# Recognition of a Streptomyces DUF5133 protein by a minibinder

A tyrosine stands out among the smaller threonine, valine and leucine side chains on one helix of the DUF5133 domain-containing protein from Streptomyces, the target of this 80-residue minibinder. All structures and effects described here were obtained by computation and not by experiment.

Target: MVMAHPSLLRELVERCETLQRRLASDADAETERRLEDATYTLCVLTGTHQLDTALYAARRQLADAMTRQQPLRH

Starting binder: SEEEIEATIDRIVGLLLKMVYQGEEPEDIRKVKEALRRLERLVGDEGVLDALERIMAKLRKKAPKEVARKAFQIFKLVMQ

The two are predicted to dock like this:
């Protein structure tokens, strides 16, 4: 099942970050709704309750996965 | 089609809620897995995130907070 794949988690983190930046620049209802949906999804996937905590957990998981996928050089 | 995507999402949501209220049966778990595979085919790799968000949003909307949380736990296990 691809829904738990690291690329999906990366895409979701990027979506949350993009929406946060857009909301800080130009607040609108659609951006707020999209951020709320993305935040909720990320919280569920990471087992957390707040966006900041969810982003931290997700970034940590992504860093661990990337270390396994990219063998160290030197 | 969007009609097929929406119907498949509704089926997944319904099965997850059924399992919270009535208990997890192997048949229901198989049906959710089949529906998820169908959904992935319908939306393609690029549509998976949007589909996931739609499922989460519907569960959140259709169920009390505690019920939705239990449904999410089942969903996470099914996705593994």

In the starting model, binder helix 3 ran from target Met3 and Leu8 to Tyr40, forming salt bridges with target Arg15 and Glu36. Helix 2 met the target's N-terminus, and helix 4 lay against target Tyr40 and Val44.

## L39F/L49I/R60D

The L39F/L49I/R60D mutant's predicted engagement with the target faded sharply. Binder Leu39 had only grazed target Met3, but Leu49 had rested on target Leu8, Glu11, Leu12 and Arg15, and Arg60 had paired with target Glu36. Aspartate might repel that glutamate, although no reliable pose emerged to show it.

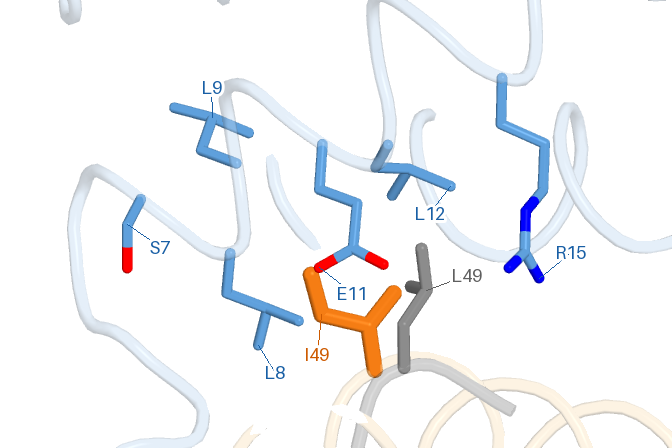
L49I, overlaid on the earlier pose, with the old side chain gray, the new one orange, and target residues including Leu8, Leu12 and Arg15 blue. The close-ups each come from a single predicted structure, whose polar contacts are dashed; only those that persist from model to model count as bonds in the text.

## A57L

Here A57L lowered predicted binding. Both alanine and leucine at this helix 3 position merely brushed target Asp37, but binder Glu53 lost its contact with target Ala38, suggesting that the added bulk disturbed neighboring packing.

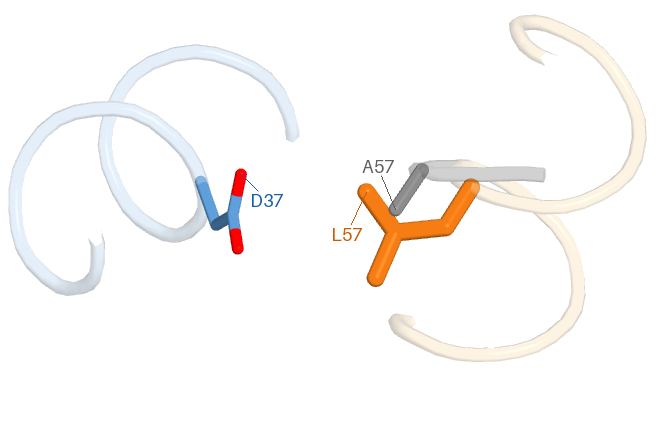
A57L beside target Asp37.

## V48W/L49F/R60I

Per the model, V48W/L49F/R60I probably impaired recognition severely, and the complex could not be placed with confidence. Binder Val48 and Leu49 had shared target Leu8, where two aromatic rings may have been too bulky. Isoleucine also could not reproduce the salt bridge to target Glu36.

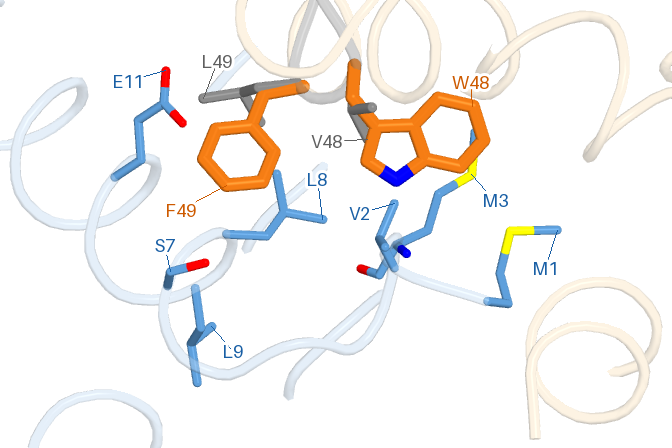
V48W and L49F, overlaid on the earlier pose, near target Met3, Leu8 and Glu11.

## M56P

The computed verdict on M56P was strongly destabilizing for binding. Binder Met56 had covered target Tyr40, Thr41 and Val44, whereas the mutant had no dependable pose. Proline lacks a backbone amide hydrogen, so it plausibly distorted helix 3 besides removing that packing.

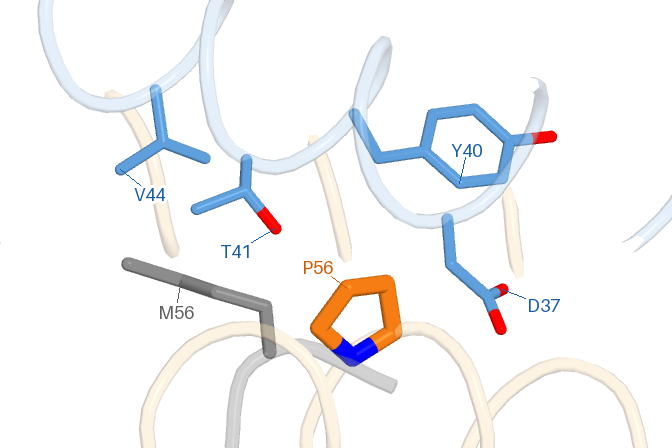
M56P opposite target Tyr40, Thr41 and Val44.

## L49F/A68L/F72Q

With L49F/A68L/F72Q applied, modelled binding was reduced. Binder Phe49 kept leucine's partners, Leu68 reached target Tyr40 and Val44, and Gln72 exchanged packing against target Tyr40 for hydrogen bonds to the backbone of Cys43 and Thr48. However, binder Asp50 lost its salt bridge to target Arg15, and binder Glu53 left target Ala38 and Thr41. These helix 3 losses may have outweighed the gains.

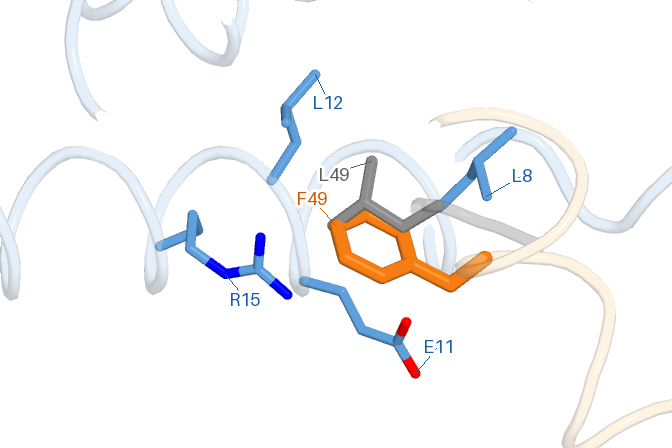
L49F among target Leu8, Glu11, Leu12 and Arg15.

## M56F

The M56F mutant's predicted engagement intensified, and it replaced the start as the running best. Binder Phe56 retained methionine's contacts with target Tyr40, Thr41 and Val44 and added Leu45. A broad, rigid ring probably covered this largely nonpolar patch more fully than a flexible chain.

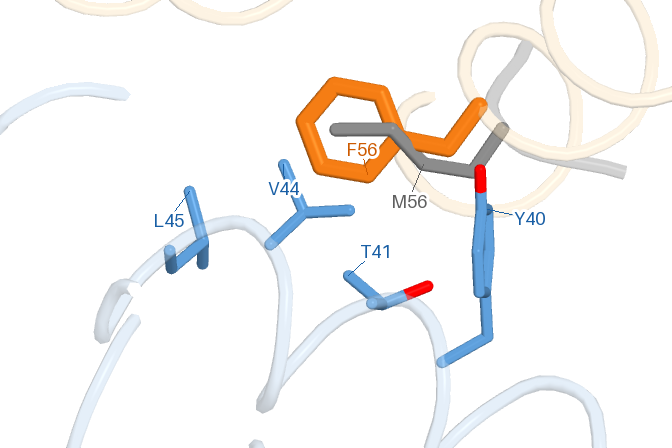
M56F against target Tyr40, Thr41, Val44 and Leu45.

## E40I/F56H/F72E

Here E40I/F56H/F72E greatly lowered computed binding and left no credible pose. Binder Glu40, in helix 2, had touched target Val2, while both phenylalanines had lain against target Tyr40 and Val44. Burying polar side chains there was presumably costly, though the substitutions were not separated.

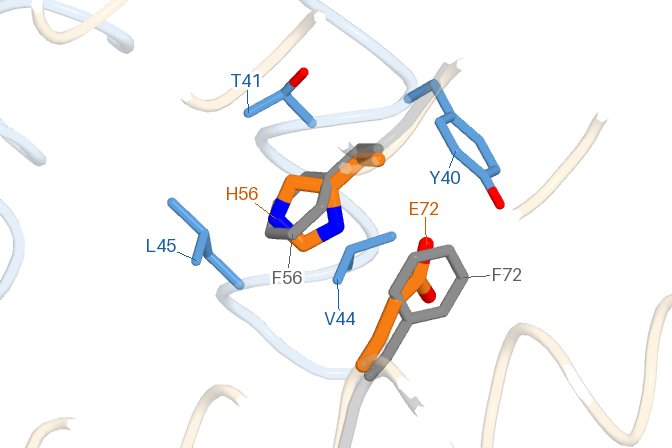
F56H and F72E, overlaid on the earlier pose, near target Tyr40, Val44 and Leu45.

## K65F

Per the model, K65F probably enhanced recognition greatly, and M56F/K65F became the running best. Binder Lys65, in helix 4, had made no lasting contact, whereas phenylalanine met target Tyr40, Cys43, Val44, Gly47 and His49. Binder Ala68 and Arg69 also engaged target Val44, the arginine hydrogen bonding to its backbone. The ring apparently anchored helix 4, more than offsetting binder Leu49's loss of target Leu8.

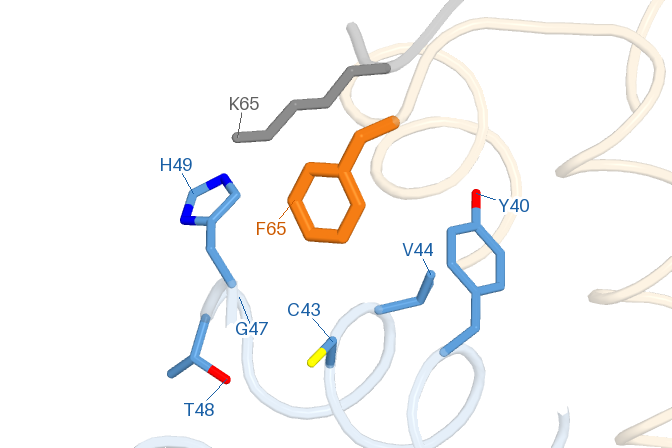
K65F, with the old binder overlaid on the new pose, near target Tyr40, Cys43, Val44 and His49.

## E53W/F56Y/K76G

The change E53W/F56Y/K76G was computed to be strongly destabilizing for binding, with no trustworthy pose. Binder Lys76 by then lacked a steady partner, but Glu53 had paired with target Arg15 and touched Ala38 and Thr41. Tryptophan may have crowded that space, or the Tyr56 hydroxyl may have suited phenylalanine's nonpolar patch poorly.

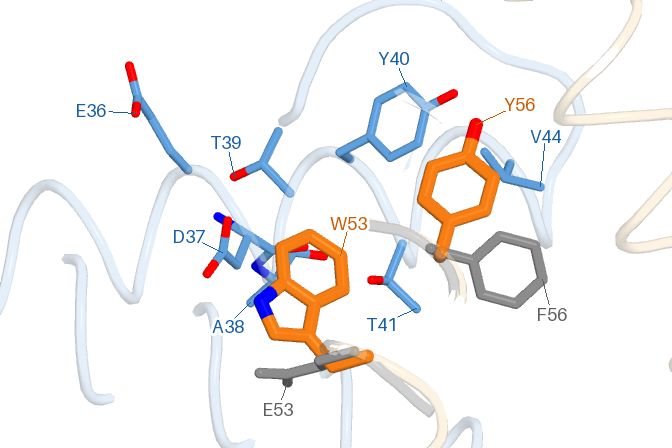
E53W and F56Y, overlaid on the earlier pose, near target Asp37, Ala38, Tyr40 and Thr41.

## L49F/F56L/R69L

With L49F/F56L/R69L applied, expected binding was much reduced, and the pose became uncertain. The mutant enlarged binder Leu49, removed the ring that reached target Leu45, and replaced the arginine bonded to target Val44. Any of these could have contributed.

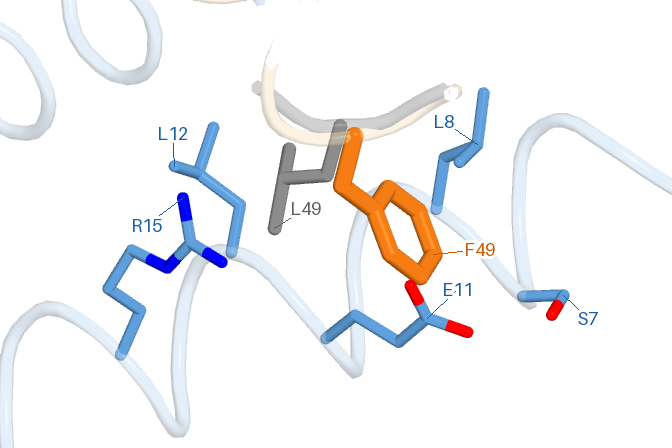
L49F, overlaid on the earlier pose, near target Leu8, Leu12 and Arg15.

## L49P/D50T/F56T

The L49P/D50T/F56T mutant's modelled engagement faded markedly. Binder Pro49 lost target Arg15, which Thr50 now held by a hydrogen bond instead of a salt bridge. Binder Thr56 hydrogen bonded to target Asp37 and Thr41 but gave up Val44 and Leu45, and helix 4 lost packing too. The new polar bonds seemingly could not repay these losses.

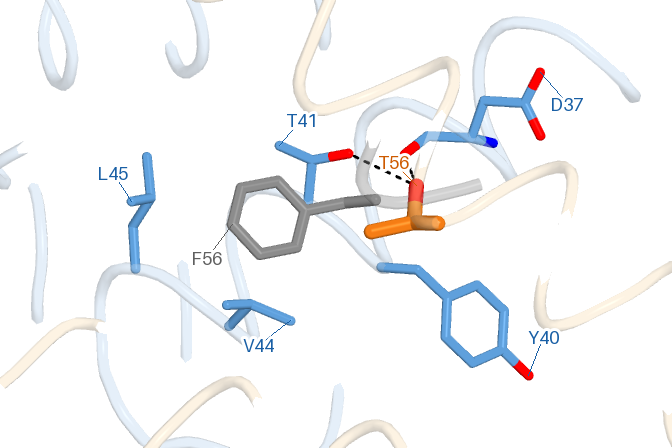
F56T near target Asp37, Tyr40, Thr41, Val44 and Leu45.

## F72W

Here F72W kept predicted binding steady and was not retained. Tryptophan touched target Val44 and Leu45 just as phenylalanine had, and binder Leu49 regained target Leu8. This helix 4 position appeared to accept a larger ring without profiting from it.

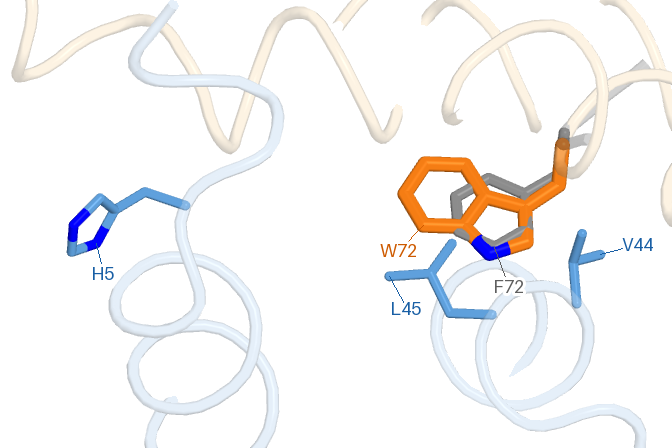
F72W near target His5, Val44 and Leu45.

## E53I/F65I/R69K

Per the model, E53I/F65I/R69K probably left recognition intact, and the running best stood. Binder Ile53 traded the salt bridge with target Arg15 for added packing against Leu12 and Asp37. Binder Ile65 kept only target Tyr40 and Val44, and Lys69 bonded to target His49 instead of Val44. Gains on helix 3 may have balanced losses on helix 4.

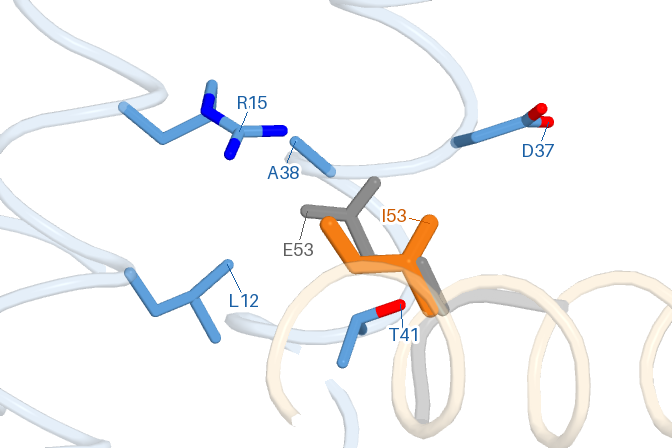
E53I among target Leu12, Arg15, Asp37, Ala38 and Thr41.

## E53I/F65Y/F72W

The computed verdict on E53I/F65Y/F72W was stabilizing for binding, and all three substitutions entered the running best. Binder Ile53 again spanned target Leu12, Asp37, Ala38 and Thr41. Binder Tyr65 gave up some packing but hydrogen bonded to the backbone of target Cys43 and Thr48, while Trp72 kept only target Leu45. Helix 3 gained further contacts with target Leu8 and Asp37. Since F72W alone had been neutral, the other two substitutions were the likelier contributors, but neither was isolated.

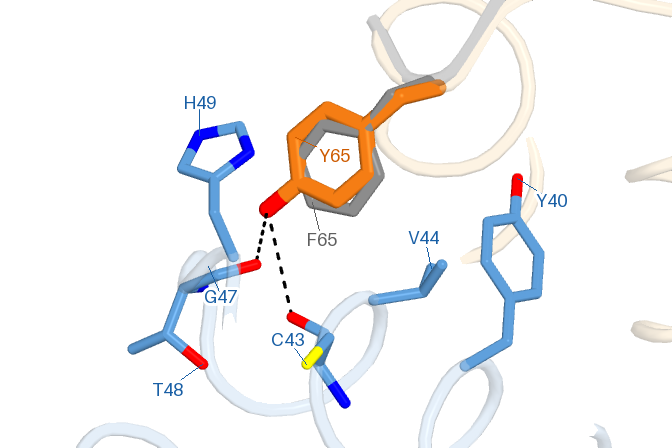
F65Y near target Cys43, Val44, Thr48 and His49.

## P64S

With P64S applied, predicted binding was maintained, and the running best kept its proline. Either residue in this binder loop only skimmed target Tyr40, which probably left little to gain or lose.

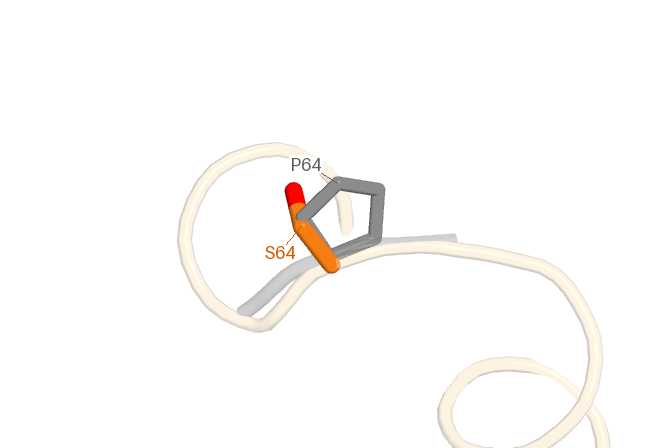
P64S, with no target residue close enough to be drawn.

## I53Y

The I53Y mutant's predicted engagement fell steeply. Tyrosine reached target Arg15 but left Asp37, as did binder Ala57. Farther away, binder Glu40 lost a hydrogen bond to target Val2 and binder Val48 lost its packing there, suggesting that the ring shifted the binder on the target.

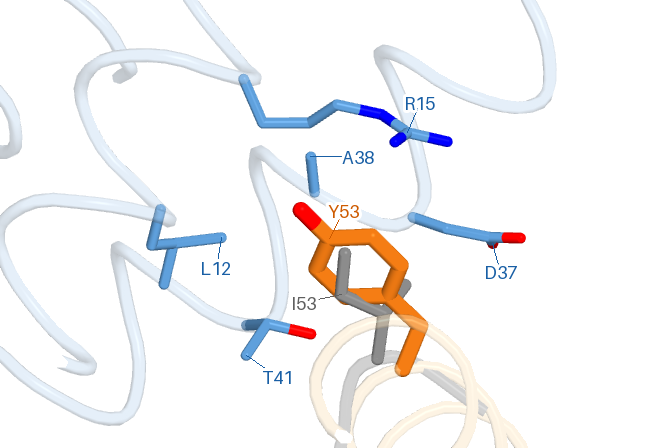
I53Y among target Leu12, Arg15, Asp37, Ala38 and Thr41.

## I53K

Here I53K sharply lowered computed binding, and no convincing pose remained. Lysine would bring a positive charge into the space isoleucine had filled between target Leu12 and Ala38, where burial and the nearby target Arg15 probably both opposed it.

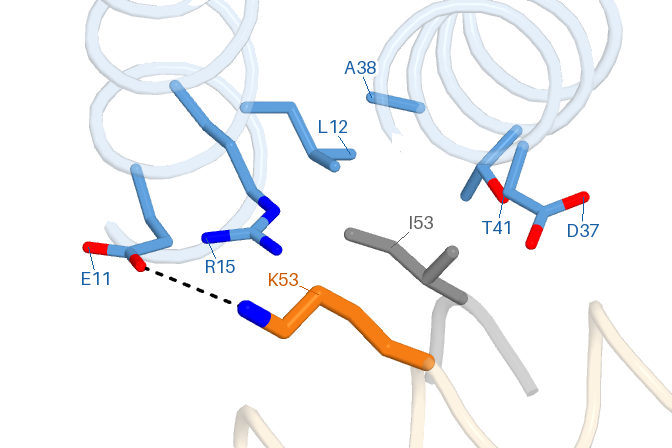
I53K near target Glu11, Leu12, Arg15 and Ala38.

## What the target asked of a binder

The best design overall carried E53I/M56F/K65Y/F72W relative to the start and was predicted to bind far better, through a confidently modelled interface.

Final binder: SEEEIEATIDRIVGLLLKMVYQGEEPEDIRKVKEALRRLERLVGDEGVLDALIRIFAKLRKKAPYEVARKAWQIFKLVMQ

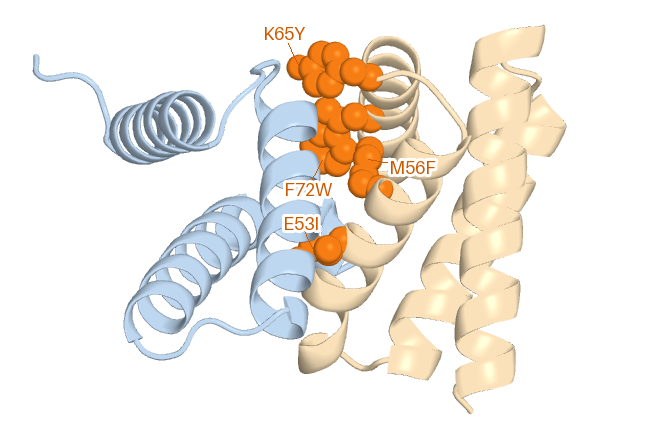
The final complex, with the target pale blue, the binder pale orange and the side chains that differ from the start as orange spheres.

The predictions favored phenylalanine at binder position 56, over target Tyr40, Thr41, Val44 and Leu45, and an aromatic ring at binder position 65, where tyrosine could also bond to the target backbone. Binder position 53 accommodated isoleucine but neither tyrosine nor lysine, whereas position 72 accepted phenylalanine or tryptophan. The best design also kept binder Leu49 against target Leu8 and Leu12, and binder Asp50 and Arg60 paired with target Arg15 and Glu36, although none of these three was varied alone.

The predictions disfavored proline within helix 3 and leucine at binder position 57. Less certainly, because the evidence came from combined substitutions, they also disfavored smaller or more polar side chains at binder position 56 and aromatic bulk at positions 48 and 49.